# Minibinder edits against a Bacteroidota peptidyl-prolyl cis-trans isomerase

The target was a peptidyl-prolyl cis-trans isomerase from Bacteroidota.

Target sequence: MKRTLLLLGVVLSSLFLSCGKQETGCQPKTPASEKADMVAYCTANGITYTEHPSGILYQIILPGNDPAPTSTSTISAVYTGKLLNGTQFDATATPRDFSLSGGLIEGWKIAIPLIKKSGRIKVVIPSALAYTCVGSSNGVIPPNSPIFFDITLTDVK

Starting binder sequence: DNHNGVTYDEDEKIRIIRVLIREIIETIREIRRRIENGDGDREEIIRLIQRIIRLIENIIRILQ

Modelled complex:
Amino acid sequence: MKRTLLLLGVVLSSLFLSCGKQETGCQPKTPASEKADMVAYCTANGITYTEHPSGILYQIILPGNDPAPTSTSTISAVYTGKLLNGTQFDATATPRDFSLSGGLIEGWKIAIPLIKKSGRIKVVIPSALAYTCVGSSNGVIPPNSPIFFDITLTDVK
Amino acid sequence: DNHNGVTYDEDEKIRIIRVLIREIIETIREIRRRIENGDGDREEIIRLIQRIIRLIENIIRILQ
Repeated sequence: MKRTLLLLGVVLSSLFLSCGKQETGCQPKTPASEKADMVAYCTANGITYTEHPSGILYQIILPGNDPAPTSTSTISAVYTGKLLNGTQFDATATPRDFSLSGGLIEGWKIAIPLIKKSGRIKVVIPSALAYTCVGSSNGVIPPNSPIFFDITLTDVK
Repeated sequence: DNHNGVTYDEDEKIRIIRVLIREIIETIREIRRRIENGDGDREEIIRLIQRIIRLIENIIRILQ
């Protein structure tokens, strides 16, 4: 016993009385725990994937040519994004600019440097490298959702 | 207006981090409750600690 532990216990116990019970809230998933679903998506969609150490599954469709992006590049891309149930949540056919050092999801920061300018890559990104157990604020990407992208890197600036 | 699934704007980043921090706090409260009440075995406490580690790792990824 210590006065510090006892006082902390009293305060935290009152908070627990106002909250629910154990095992609630956002429970993050590991890439390994999502791999079976991600592999099934690749199989169903004819993707011959390579597994990246981060847990991303990817297929380089076109490797592209120099220049290669760096971790601080601004790049231009066109892409399609889908949930693993096939629902498309985003797409653009006109190039958009993204900073690889900016507010890009980690899965893109890993995948884009795998190709060069004019390259094309298909990726399945585990939720830990995307929107985690939180999901996107508009609900378009649910909690603990791996996501798919087909990305063409149109420019490296 | 935005690009779902590709970027975090600053408000989205802050929102996600706040949720993850709240989950860390709630998990710490649960660990303390189990220890003080004798209501949890060692492996259950370890799983709760591992959840905290994963929550912190997610925050670090968002902040980089």

All structures and outcomes described here were computed by a model, not measured in an experiment.

Candidate 1. R29M, in the binder's first helix, left predicted affinity about the same. Neither arginine nor methionine made a lasting contact with the target, and the starting design remained the incumbent.

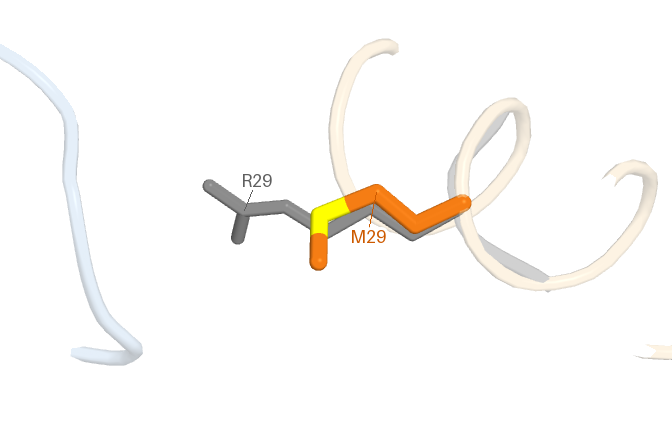
R29M, with the old binder laid onto the new pose, the old side chain gray and the new one orange; target residues, blue in other close-ups, are too distant to draw. In every panel, a dashed line is a polar contact in that particular model; the description keeps to bonds found in a majority of the models.

Candidate 2. R32I, a turn further along that helix, ranked about level with the incumbent and was not kept. Charged or hydrophobic, this side chain found no consistent partner on the target.

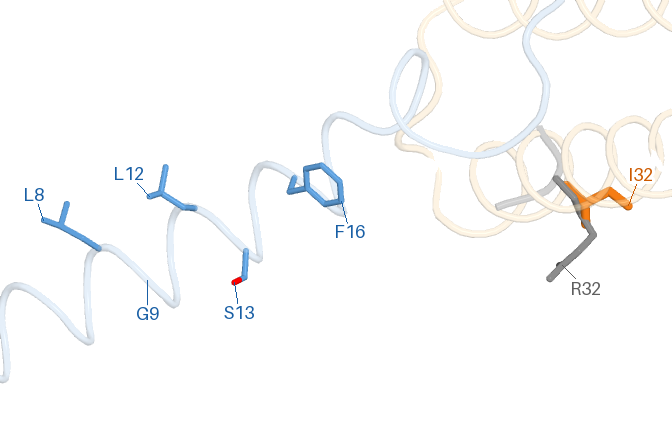
R32I with target L8, G9, L12, S13 and F16.

Candidate 3. N4E, in the binder's N-terminal loop, made little difference to predicted binding. Like asparagine, glutamate hydrogen-bonded to target N138 and, through its backbone, to target D90, which may be why the new charge was tolerated. The incumbent stood.

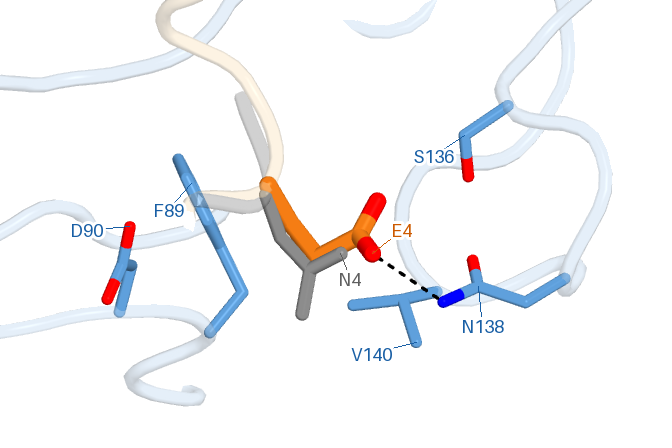
N4E among target F89, D90, S136, N138 and V140.

Candidate 4. With R34T in the first helix, the design was about as likely to bind, by the model. Neither residue engaged the target reliably, and the edit was dropped.

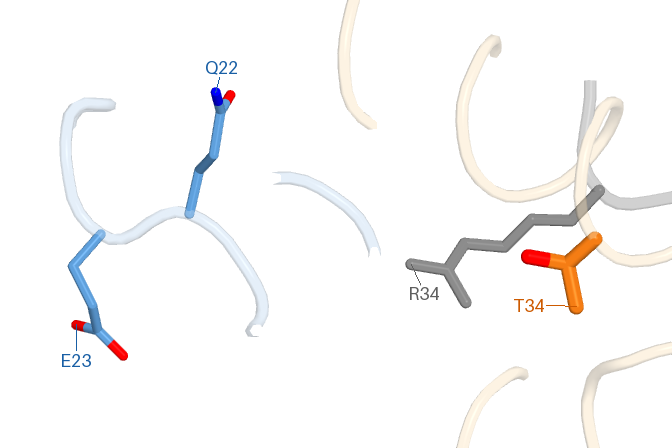
R34T with target Q22 and E23.

Candidate 5. R29F left the ranking essentially unchanged and was not kept. The aromatic ring, like methionine before it, gained no lasting contact. Elsewhere, binder H3 let go of target R96 at no evident cost.

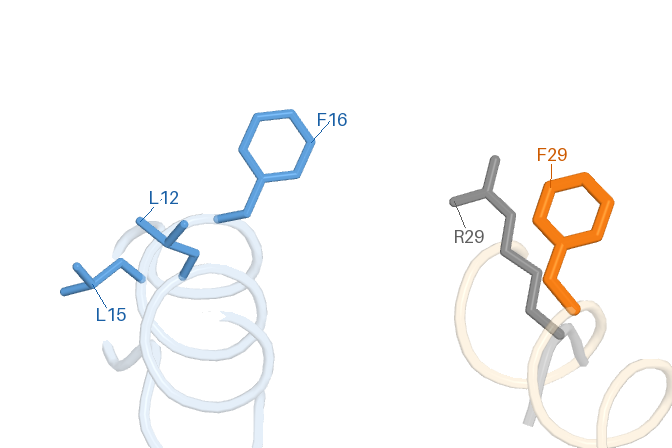
R29F with target L12, L15 and F16.

Candidate 6. V6F, L20Q and E23D together made a far poorer predicted binder. In the incumbent, loop residue V6 sat among target aromatics Y79, F98, W108 and F149. On the first helix, L20 touched target V134, while E23 lay against target G25 and C26 and hydrogen-bonded to the latter's backbone. The model could not place the variant confidently. Crowding by phenylalanine, the polarity of glutamine and the shorter reach of aspartate were all plausible causes, but none was isolated. All three edits were discarded.

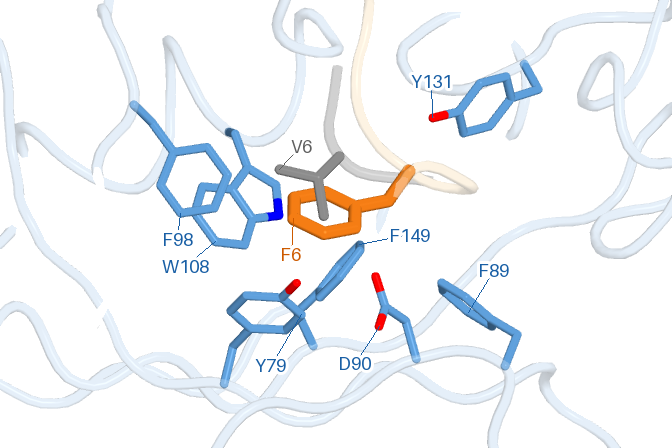
V6F with target Y79, F89, F98, W108, Y131 and F149.

Candidate 7. H3P, in the N-terminal loop, increased predicted affinity. Histidine had hydrogen-bonded to target Y79 and R96, whereas proline rested against target F98. Nearby, binder N4 settled against target D90 and binder T7 against target L104, although binder E12 lost a hydrogen bond to target S137. A nonpolar contact and a stiffer loop may have outweighed the lost bonds. This design became the incumbent.

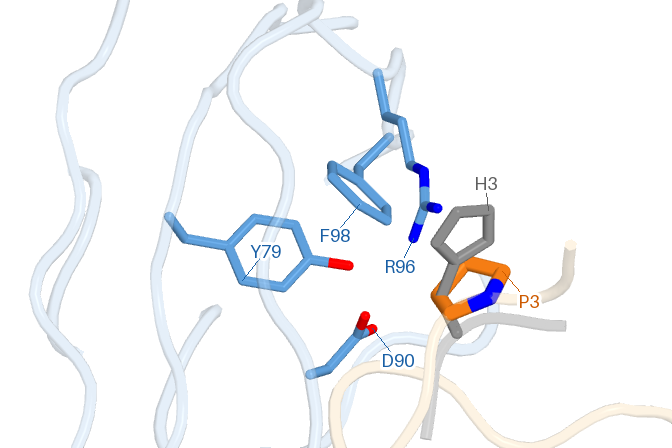
H3P beside target Y79, D90, R96 and F98.

Candidate 8. N4R ranked lower than the new incumbent and was set aside. Arginine kept the contacts with target D90 but gave up asparagine's hydrogen bonds to target N138 and the backbone of target F89, along with its packing against F89. Since the tolerated glutamate had kept the N138 bond, arginine probably fitted these polar partners less well.

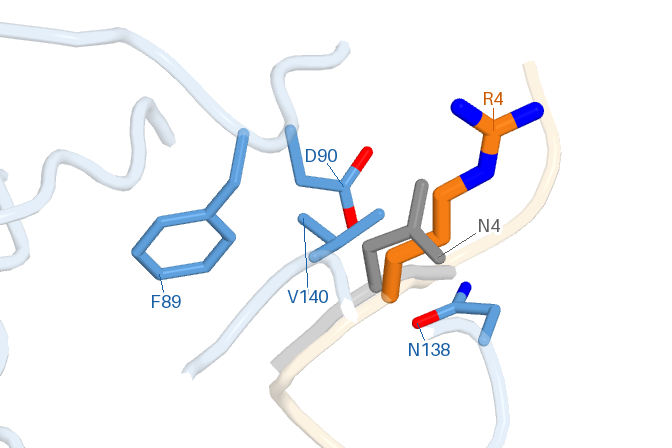
N4R among target F89, D90, N138 and V140.

Candidate 9. I62L, in the second helix, was predicted neither to strengthen nor to weaken binding. Isoleucine had only grazed target T132 and leucine held no regular contact, so there seemed little to lose. The incumbent stayed.

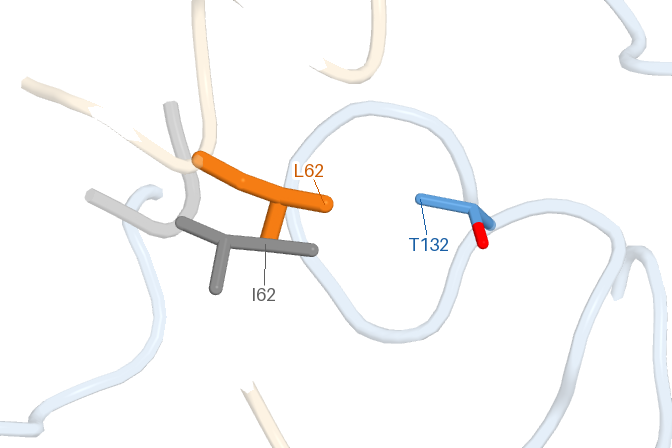
I62L near target T132.

Candidate 10. The combination of N4R, Y8I and N58L was a better predicted binder. Arginine again lost the bonds to target F89 and N138. In the same loop, I8 gave up tyrosine's contacts with target L104 and A130, but stayed against target I105 and Y131 and kept the backbone hydrogen bond to target G103. On the second helix, N58 had touched only target T132, while leucine also reached target P28 and A128, a largely nonpolar patch. Because N4R alone had ranked lower, the gain likely came from one or both of the other edits. All three passed into the new incumbent.

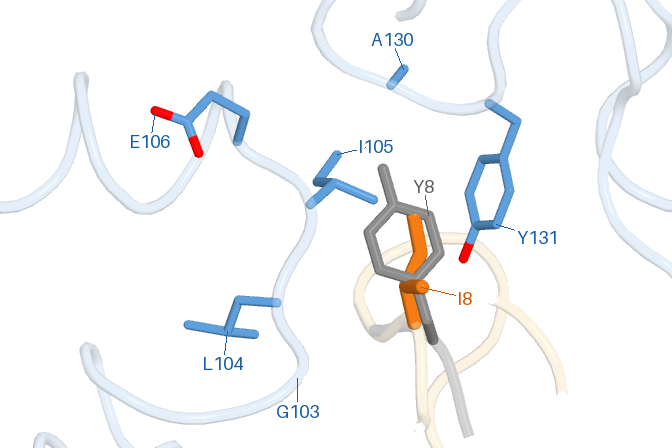
Y8I with target G103, L104, I105, E106, A130 and Y131.

Candidate 11. E12R, in the first helix, decreased predicted affinity. Glutamate had hydrogen-bonded to both the backbone and the side chain of target S137. Arginine bonded instead to the backbone of target G135, the binder shifted, and binder R15 lost its own hold on G135 and S137. The new arginine appeared to compete with its neighbor for one site, and it was not kept.

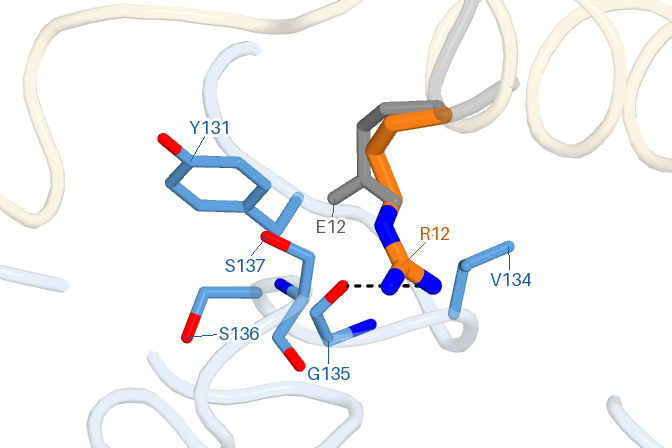
E12R with target Y131 and V134 through S137, the old binder laid onto the new pose.

Candidate 12. L58F ranked alongside the incumbent without replacing it. Phenylalanine still met target A128 and T132 but lost target P28, which binder R51 picked up. The larger hydrophobic group seemed to be accommodated without adding anything.

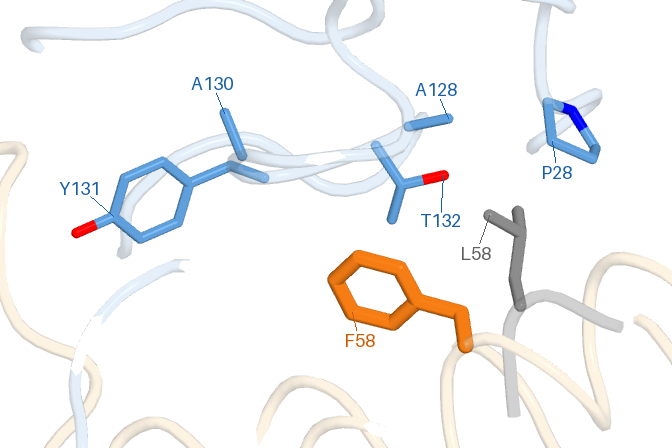
L58F with target P28, A128, A130, Y131 and T132.

Candidate 13. V19F, in the first helix, made the design much less likely to bind, by the model. Valine had bridged target C26 and V134, while phenylalanine touched only V134. That loss alone hardly explained so large a drop, though the ring may have been too bulky for the space. Valine was retained.

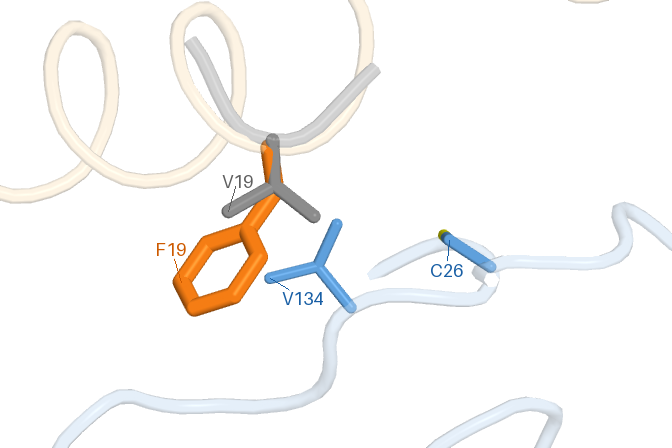
V19F with target C26 and V134.

Candidate 14. G5P, in the N-terminal loop, was predicted to strengthen binding greatly. Glycine had merely brushed a hydrophobic patch on the target. Proline nestled against target F89, V140 and I141, and its backbone hydrogen-bonded to target Y131. The ring probably filled empty space while stiffening the loop. The gain came even though binder P3 left target F98 and binder R4 moved close to the like charge of target R96. This candidate took over as the incumbent.

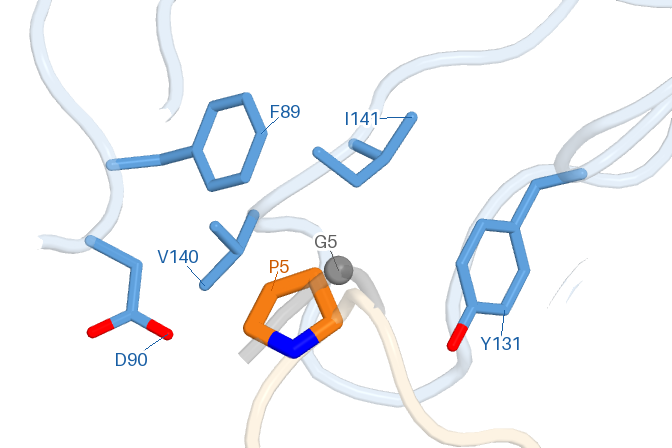
G5P among target F89, D90, Y131, V140 and I141.

Candidate 15. With R15A in the first helix, predicted affinity decreased sharply. Arginine had hydrogen-bonded to the backbone of target G135 and lain along target S137. Alanine lacks both that reach and a side-chain donor, and the model found no reliable binding mode, suggesting that R15 helped anchor the helix. The edit was rejected.

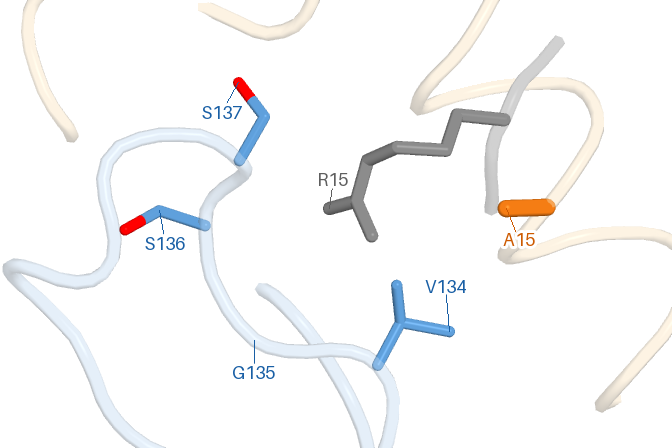
R15A with target V134, G135, S136 and S137.

Candidate 16. D1G, L20F and L55Y together ranked far lower. In the incumbent, D1 had no regular partner, L20 leaned on target V134, and second-helix L55 leaned on target P28. The variant's position on the target was uncertain. Aromatic rings may have overfilled the leucine sites, but no single edit could be blamed, and none was kept.

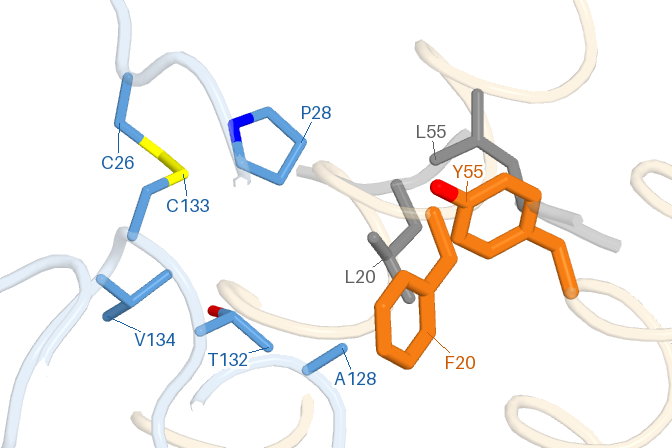
L20F and L55Y with target C26, P28, A128, T132, C133 and V134.

Candidate 17. I16N, L55Y and I62L gave a much poorer predicted binder. First-helix I16 had covered target Y131 and V134, binder L55 had touched target P28, and binder I62 had no lasting contact. No trustworthy complex emerged for the variant. I62L had been neutral in an earlier design, so suspicion fell on the polar asparagine at a hydrophobic site, the bulky tyrosine, or both. The incumbent held.

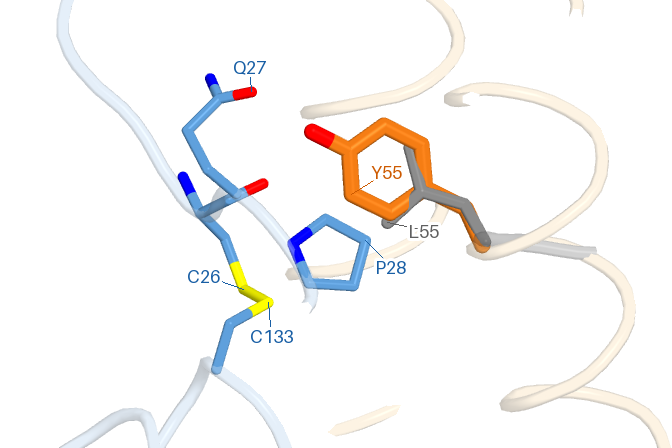
L55Y with target C26, Q27, P28 and C133, the variant laid onto the earlier design's pose.

The best design overall was candidate 14, carrying H3P, N4R, G5P, Y8I and N58L. It ranked far higher than the starting design, and its interface was predicted with confidence.

Final binder sequence: DNPRPVTIDEDEKIRIIRVLIREIIETIREIRRRIENGDGDREEIIRLIQRIIRLIELIIRILQ

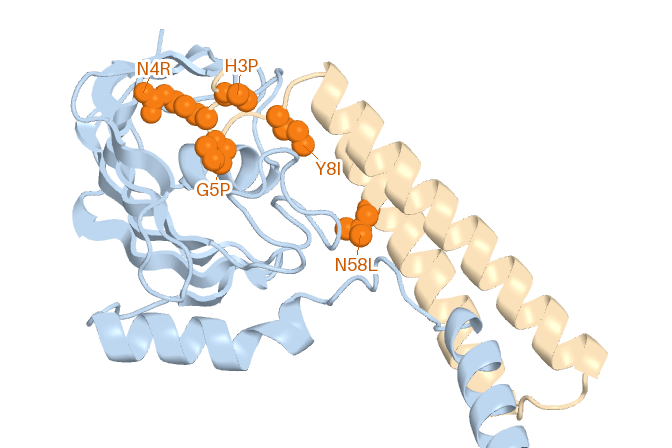
The final complex, with the target pale blue, the binder pale orange and the side chains that differ from the start as orange spheres.

The predictions favored a binder whose N-terminal loop laid compact nonpolar side chains on the target's hydrophobic surface. Proline at position 5, against target F89, V140 and I141, gave the largest gain, and proline at position 3 also helped when introduced. Binder V6 occupied the target's aromatic cluster and binder I8 met target I105 and Y131, both also making backbone hydrogen bonds. At position 4, the direct comparison favored asparagine over the arginine that was carried along.

On the helices, the predictions favored glutamate at 12 and arginine at 15, hydrogen-bonded to target S137 and G135 respectively, and a small hydrophobic residue at 19. Binder I16 and L20 covered target V134, binder E23 bonded to target C26, and binder L55 met target P28, though none was edited alone. Position 58 accepted leucine or phenylalanine against target A128 and T132, while edits at 29, 32, 34 and 62 changed little. By the model, the things to avoid were reversing the charge at 12, shortening 15 to alanine and putting phenylalanine at 19. Less certainly, since these came in combined edits, it also disfavored aromatic bulk at 6, 20 or 55 and polar residues at 16 or 20.